Side-chain swaps in a minibinder against a Xanthomonadales VOC domain-containing protein

Target sequence: MAVAYPAHTPPGPPPMSLYKPRHITAMAHVRDVAASVAWYEKLGFAMEHRYAPEGEPCWAWLSSGPGGAQLMLTKANPPVDPHSQGVLFYLYYDDVQAAHAQAGAAGFRPGELSYPFYCPKGEFRLTDPDGYCLVCTHAG

Starting binder, 68 residues: SDREYELRLFFVLLAGVLVQSIRDGDATPAEARAAGERTIKAELGADSPDGKKLVRELARFFRENFPQ

The two are predicted to dock like this:
Amino acid sequence: MAVAYPAHTPPGPPPMSLYKPRHITAMAHVRDVAASVAWYEKLGFAMEHRYAPEGEPCWAWLSSGPGGAQLMLTKANPPVDPHSQGVLFYLYYDDVQAAHAQAGAAGFRPGELSYPFYCPKGEFRLTDPDGYCLVCTHAG
Amino acid sequence: SDREYELRLFFVLLAGVLVQSIRDGDATPAEARAAGERTIKAELGADSPDGKKLVRELARFFRENFPQ
């Protein structure tokens, strides 16, 4: 059984993919990491890693499972201003109507489902304990 | 204190980088811990009290988050 080896050629220029980021992951500053972990766990996140040198976490790595969403939380210094958050977090769900119902059942007060022209399958909003707006929308 | 906050911030930034390298399969937990230790020693000094403290915290972090 012989393996055919390609002809020797000079290397070409590096592919453009070598200059693309692999990931983007937010590290959201929060006033209480344990409280925020509990809040996000009701939305399908799990705390996969923590740093808790004094027993309570001051940093956490959250994930929604393999290939899913990633979010880091860290204790703020100085405290965050909940009215001045400059980022929206987009969460893409397989079924946004089910996610909306589950958020209500979990005791959240989700915003009403809406169907703007850019999102005909629907979206709703939540505000986390530190004022970060979550836009929960339909994947695909 | 400001120094305690700076050390905490340094540590969690490093932890994020190390965790991602393990998740990507670029490093085992043992390799990531060794790289983190080298980074702490290079940035803070291998013999400094702060460097020694964070090397101990790194060992604890890996023991708790990546148990053998």

The target was a VOC domain-containing protein from Xanthomonadales. The site lay mostly on its strands, which presented aromatic side chains (H49, Y51, W59 and W61) along with M27 and the charged E48. Loops supplied R22, H23, P53 and N77, among others. The binder met this surface chiefly with its first and third helices.

All structures and outcomes below are model predictions, and none was checked by experiment. Each mutant was made from the running best and compared with it. Swaps always refer to binder positions.

1. L13E scored above the starting design. Leucine 13, in the binder's first helix, had packed against target M27, whereas the glutamate hardly reached it. Instead, binder V12 picked up M27, and binder E57 settled against target Y51. Trading a hydrophobic contact for a charge is not an obvious gain, so the benefit may have come from these neighbouring adjustments. L13E was carried forward.

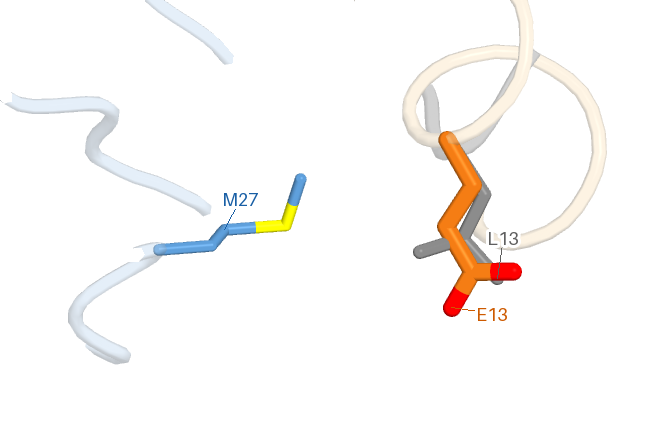
L13E beside target M27, with the old side chain in gray, the new one in orange and target residues in blue. Only one of the repeated predictions is pictured each time, with dashes for its possible hydrogen bonds; a bond that most other predictions lack is treated as absent in the text.

2. The triple mutant Y5W, F11T and R60M came out about level in the prediction. In the first helix, the larger tryptophan kept the contact with target N77 and added K75, while threonine still touched target Y51, as phenylalanine had. In the third helix, methionine packed against target P53, which arginine had only grazed. Binder E57 moved from target Y51 to P53, binder F61 and E64 gained target R50, and binder V12 lost target M27. Gains and losses may have cancelled, and the running best was unchanged.

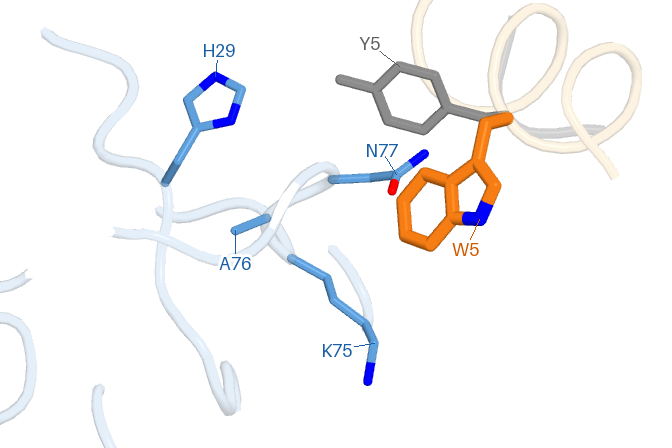
Y5W with target H29, K75, A76 and N77.

3. V12L, A15S and E57D together were expected to make a much weaker binder. Binder V12 had sat among target M27, Y51 and W59, with binder A15 also on W59 and E57 on Y51. The mutant could not be placed reliably on the target, so it had no new contacts to read. A longer side chain at 12, a hydroxyl at 15 or a shorter reach at 57 could each have disturbed this aromatic patch. The swaps were dropped.

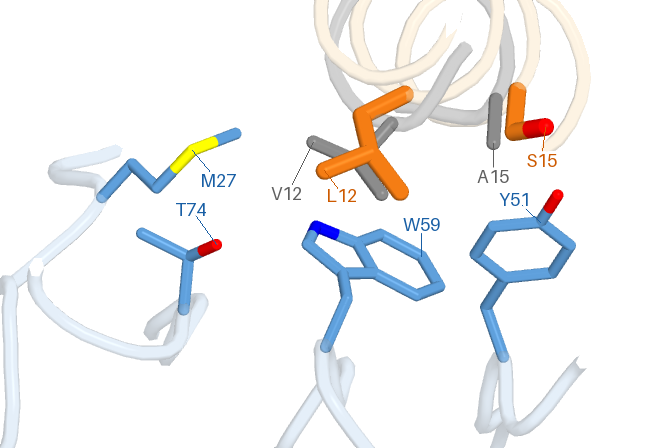
V12L and A15S with target M27, Y51, W59 and T74.

4. N65Y was expected to reduce affinity sharply. The asparagine, in the binder's third helix, had packed against target H49 and hydrogen-bonded to the backbone of target R50. With tyrosine, the model found no convincing bound arrangement. A compact amide suits an exposed stretch of strand backbone, and a long aromatic side chain probably could not make the same bond in the same space. N65 stayed.

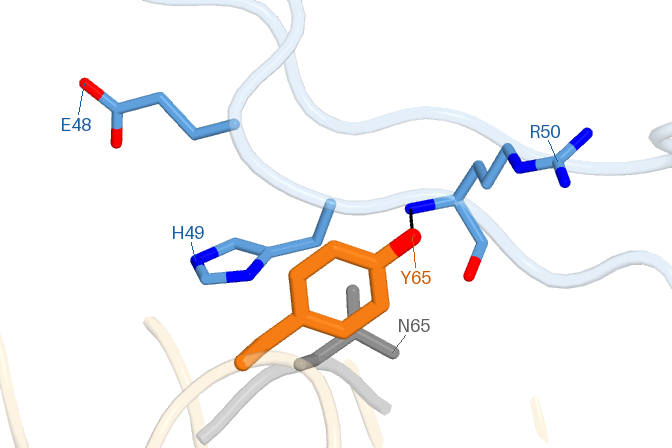
N65Y with target E48, H49 and R50.

5. Combining F11I, Q20I and D24G scored far below the running best. Binder F11 had rested on target Y51. Binder Q20 and D24 had both hydrogen-bonded to target H23, with Q20 also lying against target W61 and D24 forming a salt bridge to target R22. How the mutant would dock was left uncertain. Isoleucine and glycine cannot make those side-chain bonds, and glycine also tends to loosen a helix. These were plausible causes, but no swap was tested alone, and none was kept.

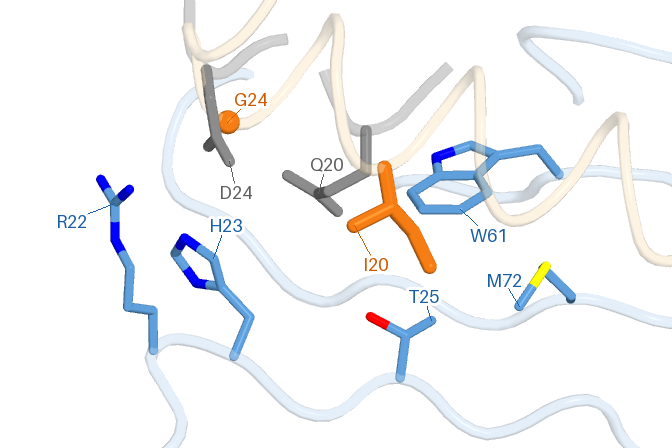
Q20I and D24G with target R22, H23, T25, W61 and M72.

6. R8Q came out ahead in the prediction. The arginine, in the binder's first helix, had packed against target C58 and hydrogen-bonded to the backbone of target K75. Glutamine kept only the C58 contact, but binder Y5, one turn away, took over the bond to K75 and also packed against target A76. The shorter, neutral side chain may have let the tyrosine settle in, while removing a positive charge near the target's lysine. R8Q joined L13E in the running best.

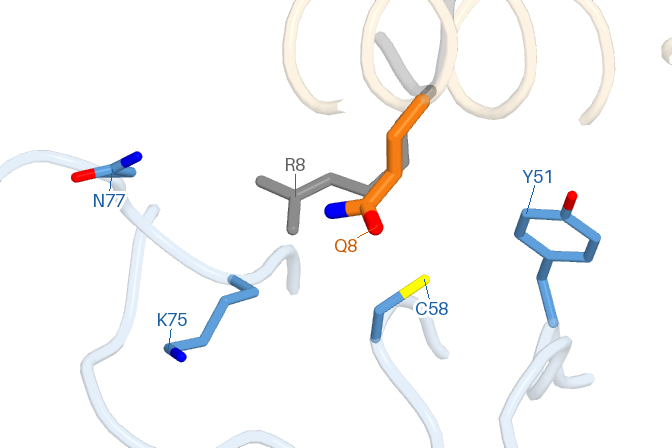
R8Q with target Y51, C58, K75 and N77.

7. V12P was expected to hurt badly. Valine had touched both Y51 and W59 of the target, and proline retained only W59. Binder Q8 gained packing and a hydrogen bond with target N77, and binder A15 met target W59. However, binder Y5 lost its bonds to the backbone of target K75 and N77, as well as its packing on A76. Proline lacks the backbone NH that a helix needs, so a distortion of the first helix would explain losses this far from the swap. It was rejected.

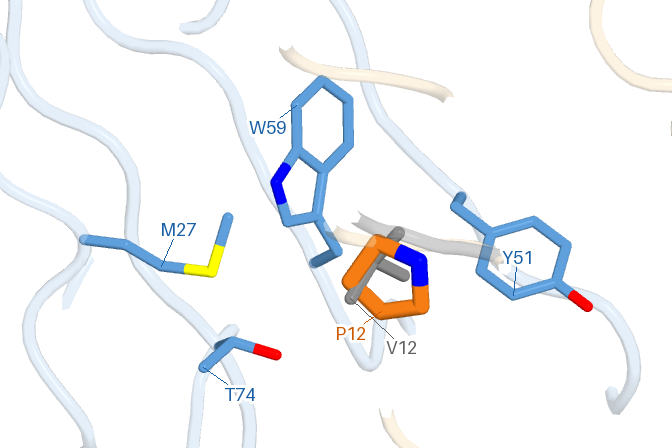
V12P with target M27, Y51, W59 and T74.

8. With F66L, the design scored below the running best. Position 66 lay in the loop after the binder's third helix, and both the old and new side chains packed against target H49. The contacts therefore did not explain the drop, although a flat ring may fit a histidine better than a branched leucine does. Phenylalanine was retained.

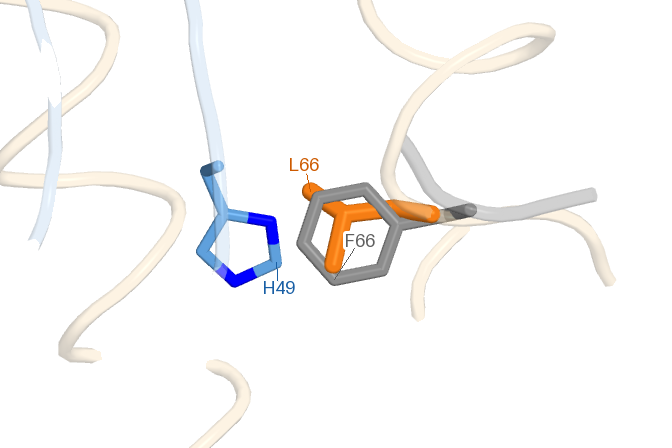
F66L beside target H49.

9. E57M was expected to give a weaker binder. The glutamate, in the third helix, had both packed against target Y51 and hydrogen-bonded to it. Methionine preserved the packing and added target P53, but gave up the bond. A carboxylate is a good acceptor for a tyrosine hydroxyl, and extra nonpolar contact apparently did not make up for its loss. The running best kept E57.

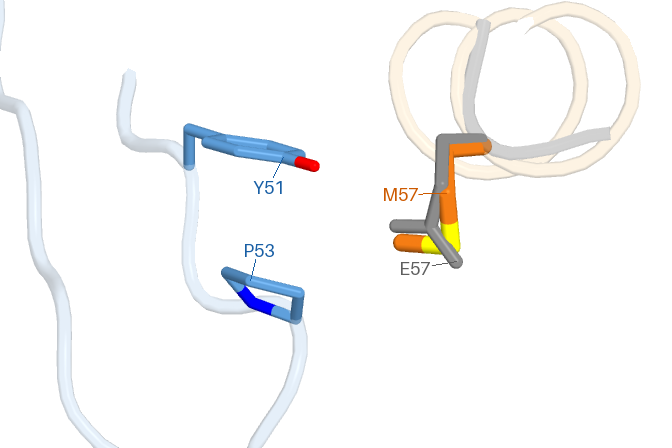
E57M with target Y51 and P53.

10. R60K scored about the same as the running best. In that design, the third-helix arginine had hydrogen-bonded to the backbone of target A52 and P53, whereas lysine only brushed them. Losing these bonds at no clear cost suggested that they contributed little, as is common for flexible side chains exposed to water. The swap was not adopted.

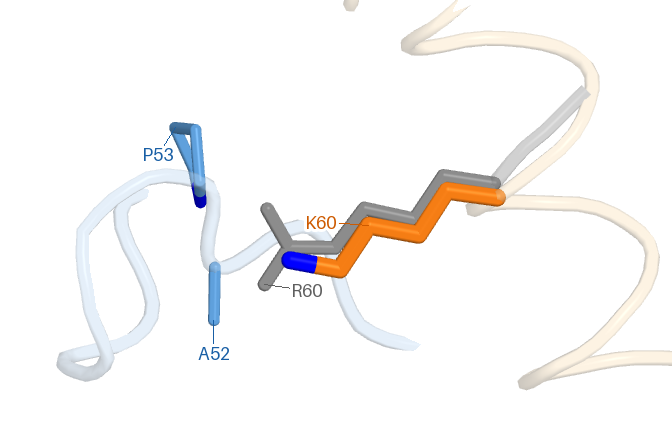
R60K with target A52 and P53.

11. N65L fell far behind in the prediction and yielded no dependable model of the complex. Leucine is close to asparagine in size and shape. It might have covered target H49, but its side chain could not hydrogen-bond to the backbone of target R50. Read alongside N65Y, this suggested that the position needed the amide's bonding ability, and that bulk alone was not the problem. Again N65 stayed.

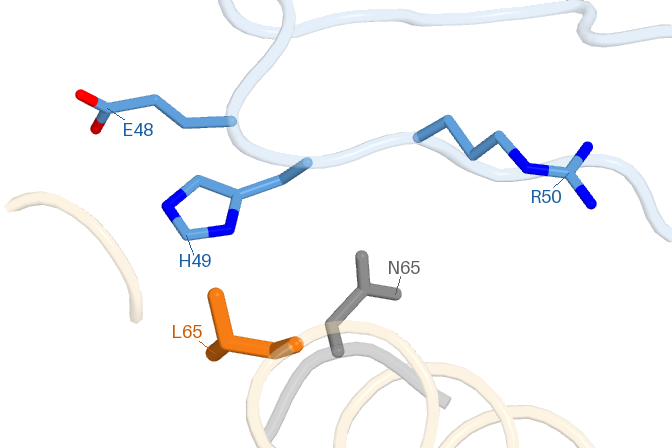
N65L with target E48, H49 and R50.

12. The mutant carrying Q8Y, G16F and N65T was expected to be a far weaker binder, and its placement on the target was unresolved. Binder Q8 had packed against target C58, while binder G16 lay just within reach of target W59, W61 and M72. A phenyl ring there may have collided with that surface. Threonine also removed the asparagine that had bonded to target R50, and replacing that residue had already been very costly on its own. The blame could not be divided, and all three swaps were discarded.

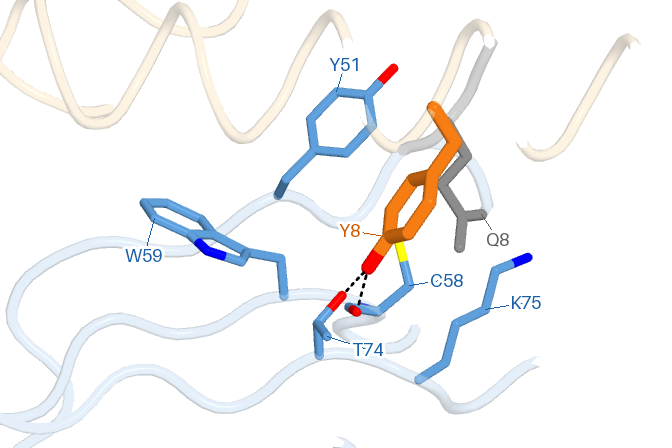
Q8Y with target Y51, C58, W59, T74 and K75.

13. F61Y was expected to reduce affinity greatly, though it added only a hydroxyl. The phenylalanine, in the binder's third helix, had packed against target Y51 and W59, and tyrosine held only W59. Binder A15 gained target W59, but binder Y5 lost its bond to target K75 and its contact with A76. The hydroxyl probably found no room or no partner in this aromatic cluster and shifted the binder. F61 was kept.

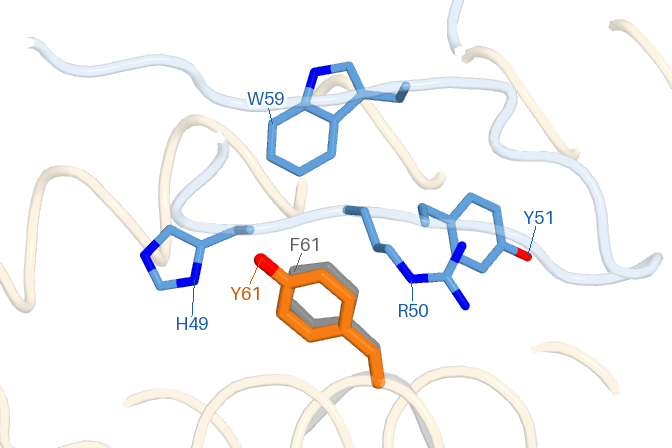
F61Y with target H49, R50, Y51 and W59.

14. V12N, Q20R and R60K together came out behind in the prediction. Asparagine 12 lost target Y51 but stayed against W59. It hydrogen-bonded to target T74 and the backbone of C58, and its own backbone bonded to W59. Arginine 20 kept glutamine's contacts with target H23 and W61 and added bonds to T25 and Q70. Lysine 60 again let go of the target backbone at A52 and P53, and binder A15 gained target W59. Since R60K alone had been neutral, the other swaps were the likelier cause. Polar groups must shed water to enter an interface, and the new bonds may not have repaid that cost. The mutant was set aside.

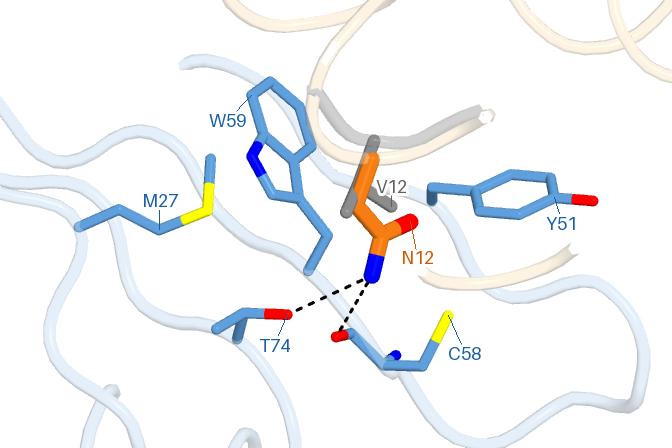
V12N with target M27, Y51, C58, W59 and T74.

15. F11M, V12A and K41E were jointly expected to enhance affinity. Methionine took over phenylalanine's packing on target Y51. Alanine gave up Y51 but stayed against target W59 and hydrogen-bonded to it through the binder's backbone. Binder A15 also met W59, and binder E57 shifted its packing from target Y51 to P53. Position 41, in the second helix, made no lasting target contact with either residue. A smaller side chain at 12 may have let the first helix lie closer to the tryptophan, but no swap could be credited individually. All three entered the running best.

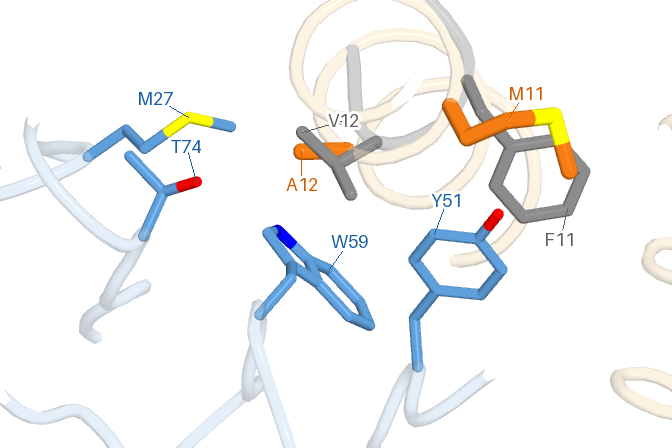
V12A and F11M with target M27, Y51, W59 and T74.

16. S21A was expected neither to help nor to hurt appreciably. Although position 21 lay in the first helix, next to the interface residue Q20, neither serine nor alanine touched the target consistently. Alanine generally favors a helix, but that brought no evident benefit here, and serine remained.

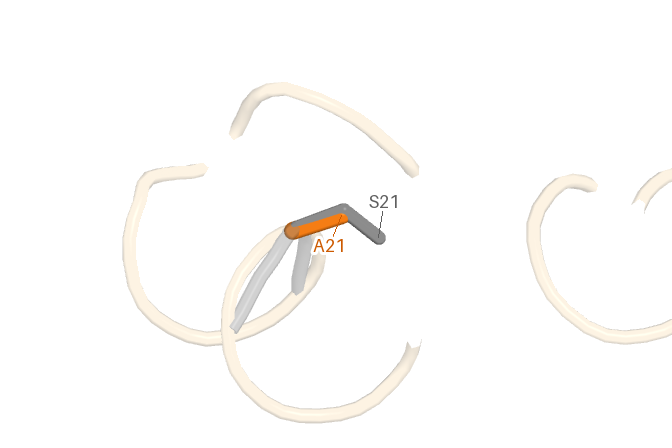
S21A, with no target residue close enough to be drawn.

The best design overall was mutant 15, which carried R8Q, F11M, V12A, L13E and K41E. It scored far above the starting design, and its interface was predicted with confidence.

Final binder: SDREYELQLFMAELAGVLVQSIRDGDATPAEARAAGERTIEAELGADSPDGKKLVRELARFFRENFPQ

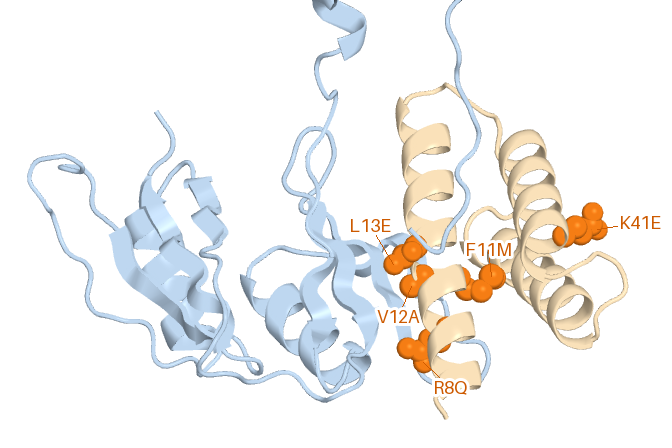
The final complex, with the target in pale blue, the binder in pale orange and side chains that differ from the start as orange spheres.

For this target, the predictions favored close, largely nonpolar packing on its Y51 and W59. The binder supplied this with M11, the small A12 and A15, and F61, whose ring did not tolerate an added hydroxyl. Beside this patch, the preferred binder residues were asparagine at 65 for the backbone of target R50, glutamate at 57 for target Y51, and phenylalanine at 66 against target H49. Glutamine did better than arginine at binder position 8, with binder Y5 bonding to the target backbone at K75 and N77. Glutamate did better than leucine at 13.

The rest of the modelled interface was not tested one residue at a time. Binder V17 lay against the target's own Y5, and binder V19 covered target H49 and W61. Binder Q20 and D24 bonded to target H23, while salt bridges joined binder R23 to target E48, and binder D24 and D26 to target R22. Binder positions 21 and 60 accepted conservative swaps.

The predictions argued most clearly against proline at binder position 12, tyrosine at 61, and replacing N65. On the weaker evidence of combined swaps, they also discouraged bulk at 12 or 16 and stripping the polar side chains from 20 and 24. Extra contacts did not in themselves make a design score higher.